Scientist: The target is Cmr5, a protein associated with type III-B CRISPR systems, from Candidatus Defluviicoccus seviourii, possibly just one domain of it. Our binder is an 82-residue minibinder.

Target sequence: MDNNIQLRRAKHALERVRETAKKRALVDEYLSSARGLPAEIRMNGLGQAVAMLRARGVKNKGAMALYEHVSDWMCRPNSPSPYHGKEKPEEALLDAIVGGKESAYRQAYVEIDAYLAWLKRFADAFLEKSDDARQKEAS

Starting binder: MSYLEQFQEMINNATYDTKEDRIKAMEEILDFFENNDFSKEDYKSILKYLSEMIKENEGSPKAVVVKLAHQKVVAILKEMSQ

Predicted complex (target, then binder):
Amino acid sequence: MDNNIQLRRAKHALERVRETAKKRALVDEYLSSARGLPAEIRMNGLGQAVAMLRARGVKNKGAMALYEHVSDWMCRPNSPSPYHGKEKPEEALLDAIVGGKESAYRQAYVEIDAYLAWLKRFADAFLEKSDDARQKEAS
Amino acid sequence: MSYLEQFQEMINNATYDTKEDRIKAMEEILDFFENNDFSKEDYKSILKYLSEMIKENEGSPKAVVVKLAHQKVVAILKEMSQ
């Protein structure tokens, strides 16, 4: 079961990157946000970083997609996250952080960092610079 | 056919021409690992093969996928050693 958590985390991240790759208009901000989020969490804390991402998402669909993808992983029924099992997992993360206990916050920090490591790797590899995206569309 | 031969065939039969092809290839690799409950020794053999494939495919689109798979196997092996 423990090895399956590593694979489930990576599979979820990869599928979300695959979805984003099909939506060209989302890619630039999604990739920029995915690259920045781990550092934002370290510098500002989990709650503030996620709140800032959600706020950017109000005005930018790429940032919103990243929030929804991370929220879904952290809040879905069988997530290893302390916030698992929320009714609307793609929306629930910020509310869960604000309403949660300190021990849950620390566990969530560890899990979101592990998830984002693979999300960022896949985003970097498969949502590469606009030249690659333009070439794929021209073919 | 052995698990290693199955893995090698999967890697060699996939296409890598587009980013969508490479994402699909990566997805198939993760599915393969999830479905087979490999031991530590199995993953070491897979890692050796992936190391060879990185060298053989340097600079190609296939190398992108093989490097990610290699990184994933390293992560799995580190957790198995804890």

Where does the binder sit?

Colleague: Its helices 2 and 4 lie against a helical surface of the target. Leu7, Ala10, Leu14, Trp118, Phe122 and Phe126 form a hydrophobic patch, bordered by Gln6, Lys11, Glu15, Arg18 and Arg121. All structures and effects on binding here come from a model's assessment of the interface, with nothing measured. Each candidate is compared with the reference, the best design so far.

Scientist: Take I23L. The binder's Ile23, in helix 2, rests against the target's Leu14, Arg18 and Phe126. What does leucine do?

Colleague: Predicted affinity falls sharply. Leu23 touches the same residues, but across the interface the binder's Lys72 and Glu79 each lose a hydrogen bond to the target's Gln6. Moving the side chain's branch point may shift how the whole binder sits.

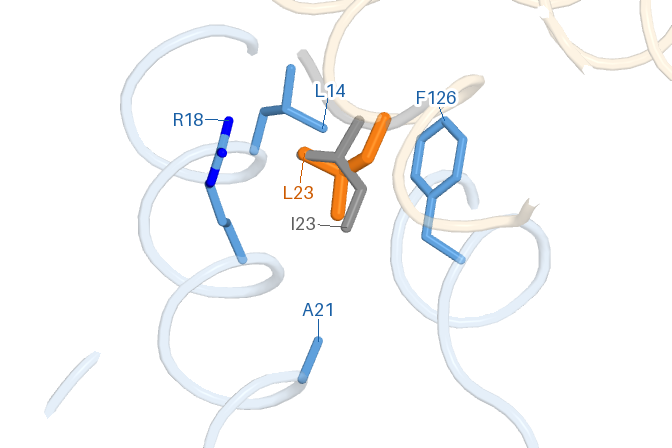
Binder edit I23L near target Leu14, Arg18, Ala21 and Phe126, with the old side chain gray, the new one orange and target residues blue. The close-ups each come from a single predicted structure, whose polar contacts are dashed; the text counts only contacts that most of the models share.

Scientist: What about R22F? Next door, the binder's Arg22 leans on the target's Phe126.

Colleague: It ranks far worse, and the model cannot place the binder reliably. Pairing aromatic rings sounds attractive, but this position may need arginine's flexible stem and water-friendly tip.

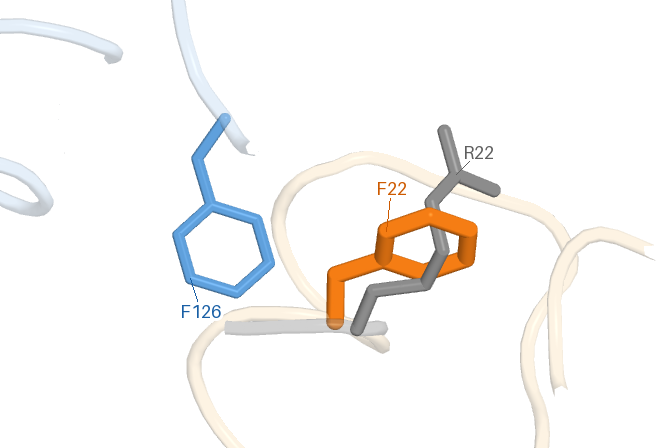
R22F overlaid on the reference pose, with target Phe126.

Scientist: And L30Y? Leu30, further along helix 2, contacts the target's Ala10, Lys11 and Leu14.

Colleague: That candidate is predicted to bind much more weakly, with no dependable pose. Tyrosine is probably too bulky and polar for this nonpolar spot.

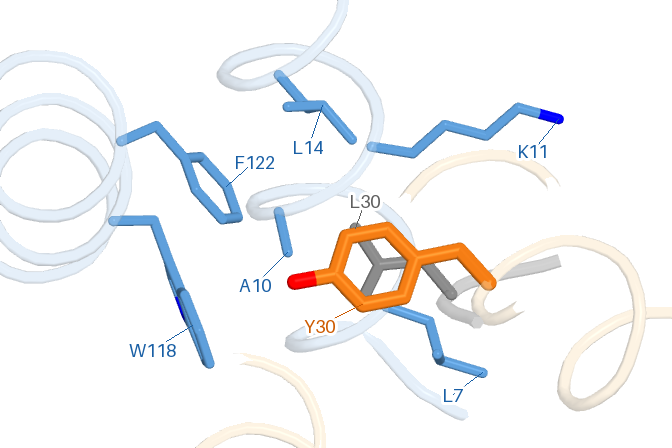
L30Y with target Leu7, Ala10, Lys11, Leu14, Trp118 and Phe122.

Scientist: On helix 4, Leu68 sits against the target's Arg121, Phe122 and Phe126. How does L68V fare?

Colleague: Far worse in the ranking. Val68 keeps both phenylalanines but no longer reaches Arg121, and the binder's Lys72 loses its hydrogen bond to the target's Gln6 side chain. Valine seems too short to fill the space.

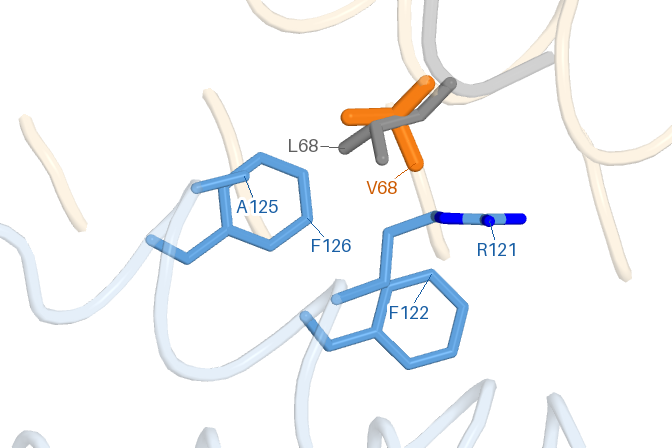
L68V with target Arg121, Phe122, Ala125 and Phe126.

Scientist: Now E27Y+Q71E. Glu27 in helix 2 forms a salt bridge with the target's Arg18 but lies near its like-charged Glu15. Gln71 in helix 4 only grazes the target's Trp118 and Arg121.

Colleague: Predicted affinity falls steeply. Tyr27 lies against Leu14, Glu15 and Arg18 and hydrogen-bonds to Glu15, while Glu71 makes a salt bridge with Arg121. Those gains may not repay losing the Arg18 bridge and the binder's Lys72 bond to the Gln6 side chain, though neither edit can be blamed separately.

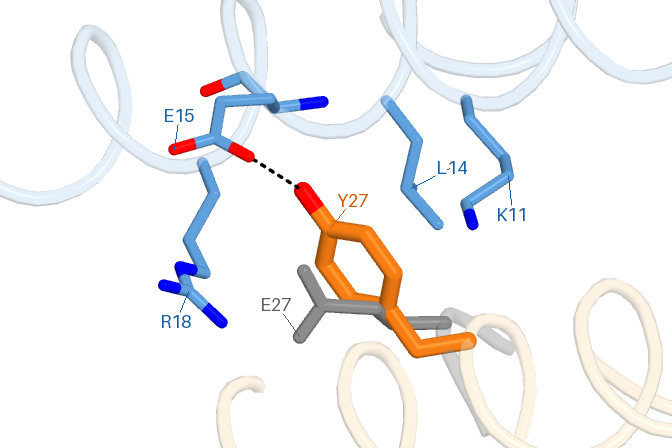
E27Y with target Lys11, Leu14, Glu15 and Arg18.

Scientist: What about Q71D alone, replacing that same loosely engaged glutamine?

Colleague: It is predicted to bind better and becomes the reference. Asp71 nestles against the target's Arg121 and forms a salt bridge, probably supplying a partner that this positive charge lacked. That casts suspicion on Tyr27 in the previous pair, although aspartate and glutamate need not behave alike.

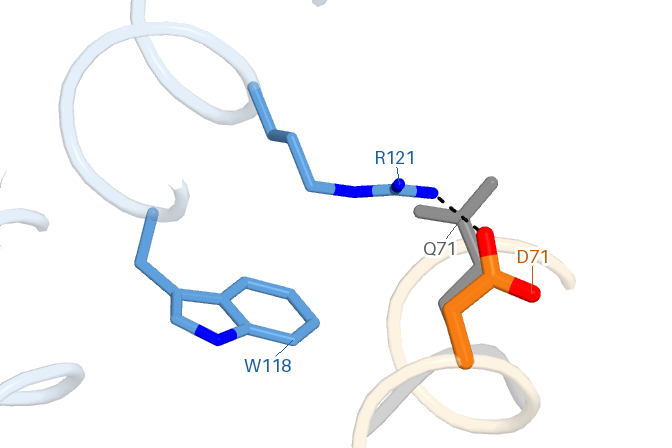
Q71D with target Trp118 and Arg121.

Scientist: With Asp71 in place, how about I23V? Ile23 still touches the target's Leu14, Arg18 and Phe126.

Colleague: This one ranks worse. Val23 keeps Arg18 and Phe126 but loses Leu14. Since leucine also does poorly, the position appears to need both isoleucine's reach and its shape.

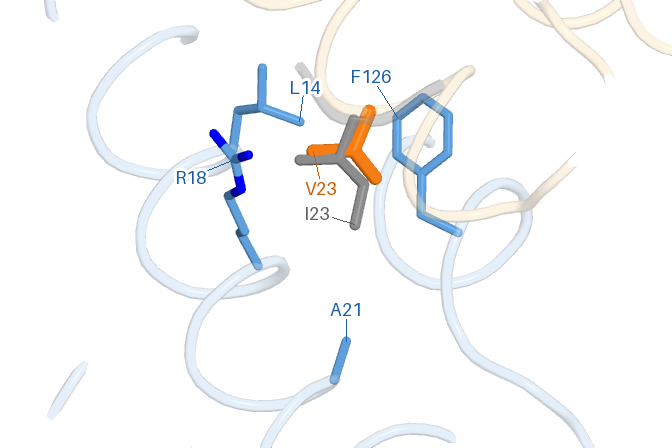
I23V with target Leu14, Arg18, Ala21 and Phe126.

Scientist: Consider L30I+F33L, both in helix 2. Leu30 now contacts the target's Ala10 and Lys11, and Phe33 covers its Leu7.

Colleague: The pair is predicted to bind far more weakly. Ile30 adds Leu14 and Phe122, and Leu33 still meets Leu7, but the binder's Lys72 again loses the bond to the Gln6 side chain. Extra contacts need not mean a better fit, and either edit could be responsible.

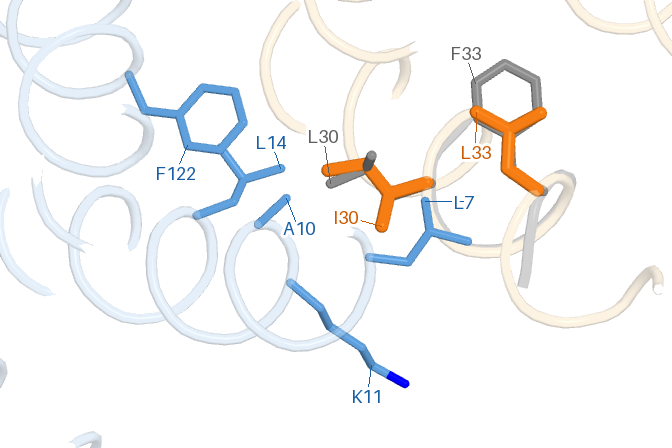
L30I+F33L with target Leu7, Ala10, Lys11, Leu14 and Phe122.

Scientist: Does L30Y behave differently on this reference, where Leu30 lies against Ala10 and Lys11?

Colleague: No, it again ranks far worse and has no trustworthy pose. The salt bridge at binder position 71 apparently cannot offset an oversized ring here.

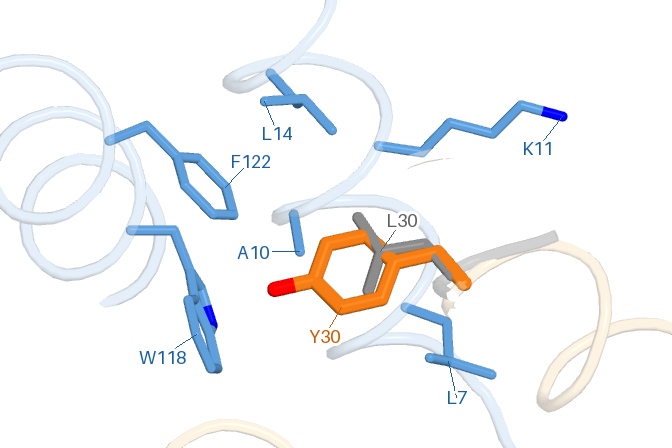
L30Y with target Leu7, Ala10, Lys11, Leu14, Trp118 and Phe122.

Scientist: Then L68S+K72R, in helix 4. Leu68 touches the target's Phe122 and Phe126. Lys72 lies along its Trp118 and hydrogen-bonds to both the backbone and side chain of Gln6.

Colleague: Predicted affinity falls a long way, and the binder's placement becomes uncertain. Serine strips hydrophobic surface from a position where even valine does badly, which could suffice. The effect of arginine alone remains unknown.

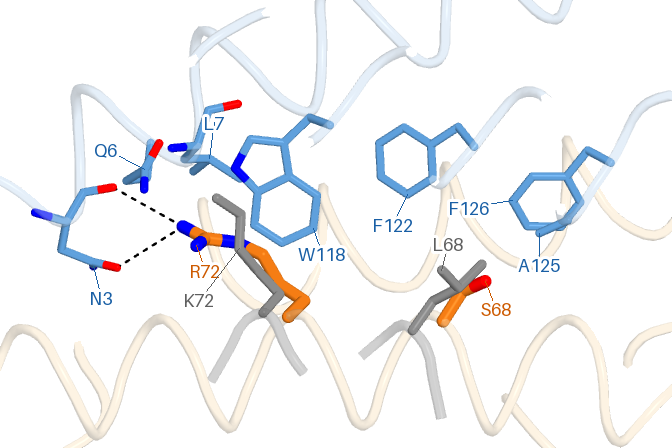
L68S+K72R with target Asn3, Gln6, Leu7, Trp118, Phe122, Ala125 and Phe126.

Scientist: What happens with F33S? The binder's Phe33 has the target's Leu7 as its partner.

Colleague: It is predicted to bind much worse, without a convincing pose. A small polar side chain probably leaves Leu7 uncovered and may also loosen the binder's own packing.

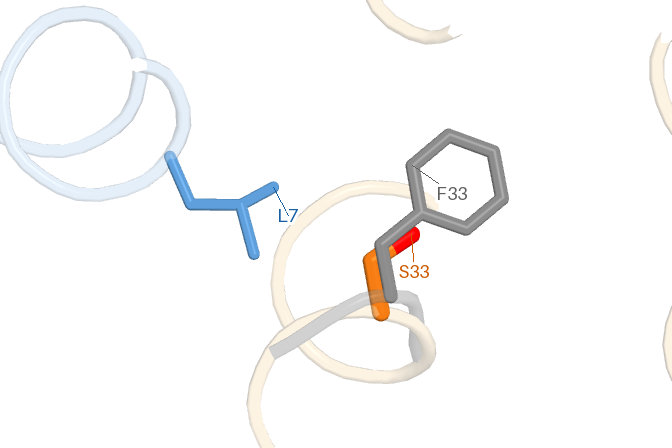
F33S with target Leu7.

Scientist: And V64I? Val64 in helix 4 just brushes the target's Ala125 and Phe126.

Colleague: The candidate ranks worse. Ile64 makes the same glancing contacts, which leave the decline unexplained.

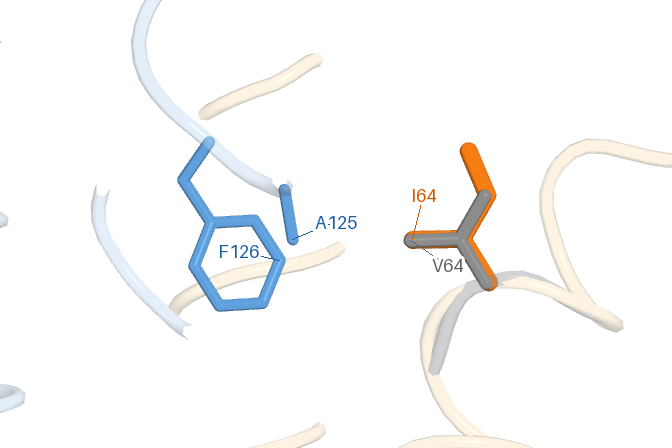
V64I with target Ala125 and Phe126.

Scientist: How about E79R? Glu79, toward the end of helix 4, touches and hydrogen-bonds to the target's Gln6.

Colleague: Predicted affinity falls. Arg79 hardly meets Gln6, and the binder's Asp71 is less snug against Arg121. Arginine's tip donates hydrogen bonds but cannot accept them, so it may be unable to take over glutamate's role.

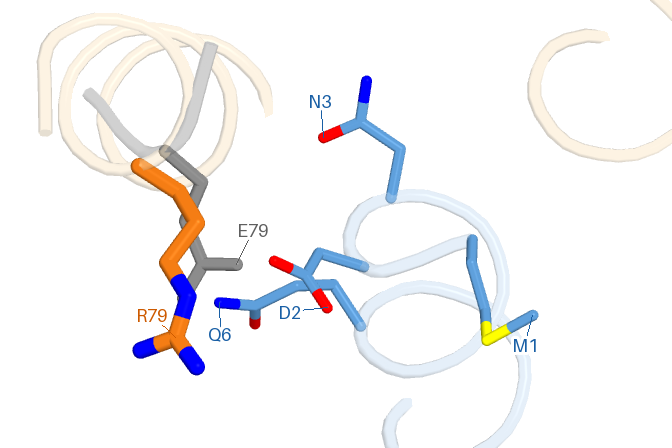
E79R with target Met1, Asp2, Asn3 and Gln6.

Scientist: Then take S51A+E79Q. Ser51 in helix 3 has no lasting contact with the target, and Glu79 has that bond to Gln6.

Colleague: The ranking is about the same, so the reference stays. Ala51 remains out of contact, while Gln79 keeps the bond to Gln6 and adds one to the target's Asp2. This suggests that hydrogen bonding matters more here than negative charge.

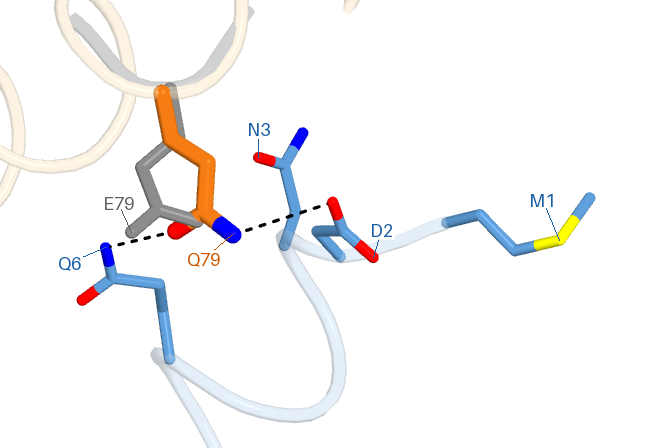
E79Q with target Met1, Asp2, Asn3 and Gln6.

Scientist: What of E34S? Glu34 in helix 2 forms a salt bridge with the target's Lys11.

Colleague: It is predicted to bind more tightly, and Ser34 is carried forward with Asp71. Serine only skims Leu7 and Lys11, so the contacts don't explain the gain. Perhaps the bridge is redundant, since the binder's Asp31 also pairs with Lys11.

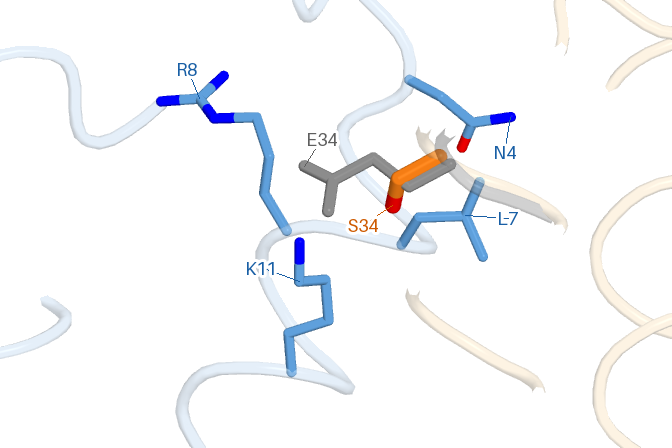
E34S with target Asn4, Leu7, Arg8 and Lys11.

Scientist: From there, S34D+Y43V. Ser34 has those faint contacts, and Tyr43 in helix 3 lightly touches the target's Asn4 and Leu7.

Colleague: That ranks much worse. Asp34 restores a bridge to Lys11, but Val43 is out of contact and the binder's Lys72 loses its bond to the Gln6 side chain. An acid at 34 may be unhelpful, or the tyrosine may support the fold. The pair cannot distinguish these explanations.

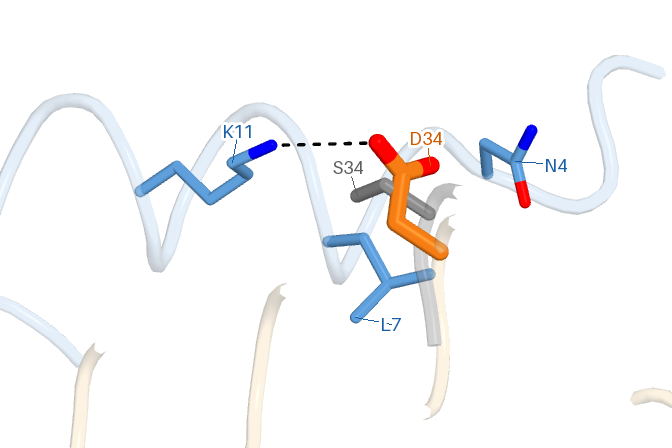
S34D with target Asn4, Leu7 and Lys11.

Scientist: And M26G? Met26 in helix 2 reaches the target's Leu14, Phe122 and Phe126.

Colleague: Predicted affinity falls heavily, and no reliable pose emerges. Glycine removes a side chain from the heart of the hydrophobic patch and tends to destabilize helices, so both effects probably contribute.

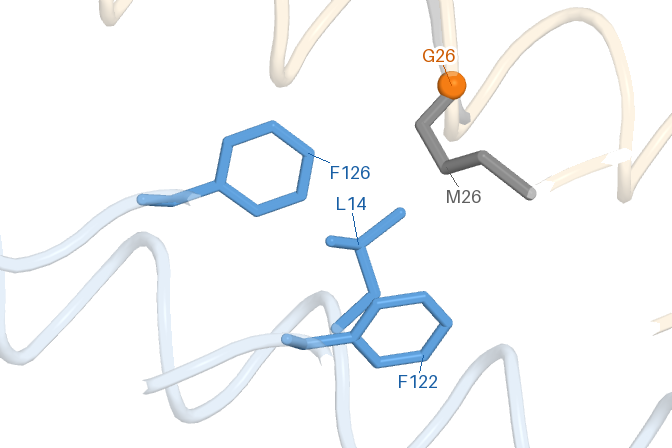
M26G overlaid on the reference pose, with target Leu14, Phe122 and Phe126.

Scientist: What about K19V+F33M, in helix 2? In this reference Lys19 forms a salt bridge with the target's Glu128, and Phe33 rests on Leu7.

Colleague: Predicted affinity rises, and both edits join the reference. Val19 gives up the bridge and settles against Phe126, Met33 keeps Leu7, and the binder's Leu68 regains Arg121. More nonpolar cover for Phe126 could help, as could methionine's flexibility, but the credit cannot be divided.

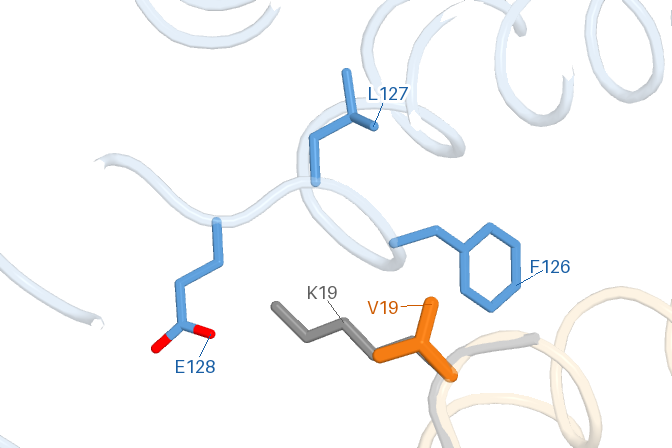
K19V with target Phe126, Leu127 and Glu128.

Scientist: And T15K+Y49W? Thr15 is in a binder loop and Tyr49 in helix 3, neither in sustained contact with the target.

Colleague: Predicted affinity is essentially unchanged, and the edits are not kept. Neither new side chain engages the target, which probably explains the indifference.

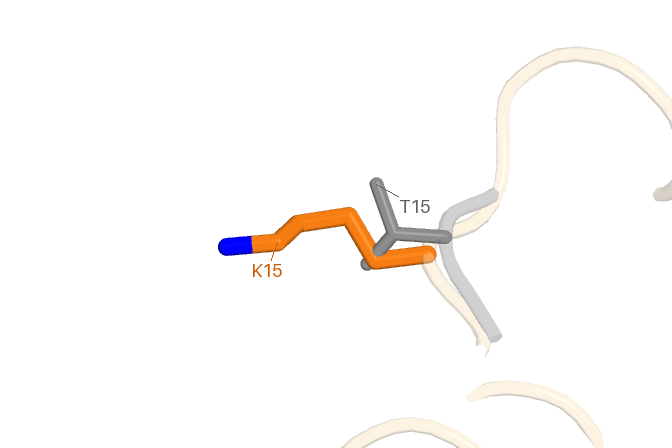
T15K, with no target residue near enough to draw.

Scientist: Which design comes out best overall?

Colleague: The one carrying K19V+F33M+E34S+Q71D. It is predicted to bind far better than the start, with a confidently modelled interface.

Final binder: MSYLEQFQEMINNATYDTVEDRIKAMEEILDFMSNNDFSKEDYKSILKYLSEMIKENEGSPKAVVVKLAHDKVVAILKEMSQ

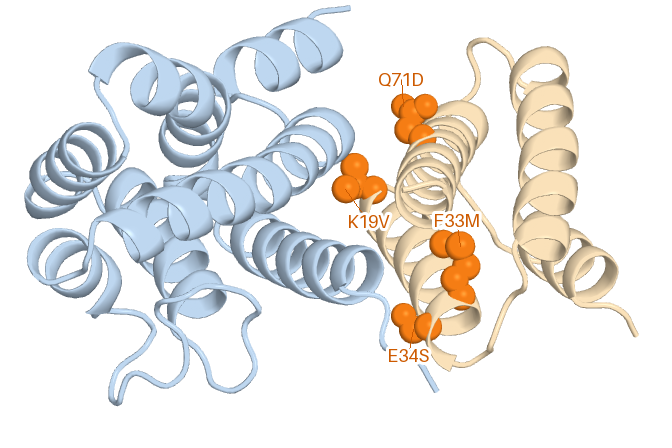
The final complex, with the target pale blue, the binder pale orange and side chains that differ from the start as orange spheres.

Scientist: So what does this target want from a binder?

Colleague: The predictions favor closely fitted nonpolar side chains over its hydrophobic patch. That means binder Ile23 and Met26 against Leu14 and Phe126, Leu30 against Ala10 and Leu14, and Leu68 against Phe122 and Phe126. Position 33 needs a sizeable hydrophobic residue, methionine or phenylalanine, over Leu7. Beside Phe126, they favor keeping Arg22 and accommodate Val19.

Around the rim, they favor Asp71 opposite the target's Arg121 and serine over glutamate at 34, while the best design retains Glu27 and Asp31 opposite Arg18 and Lys11. The target's Gln6 is best served by Lys72 plus glutamate or glutamine at 79. Losing the bond from Lys72 to the Gln6 side chain accompanies several large declines, though it may be a symptom of a shifted fit.

The predictions argue against shrinking the hydrophobic anchors, aromatic rings at 22 or 30, arginine at 79, and even modest reshaping at 23 or 64. An added contact or salt bridge is not enough if the surrounding fit suffers.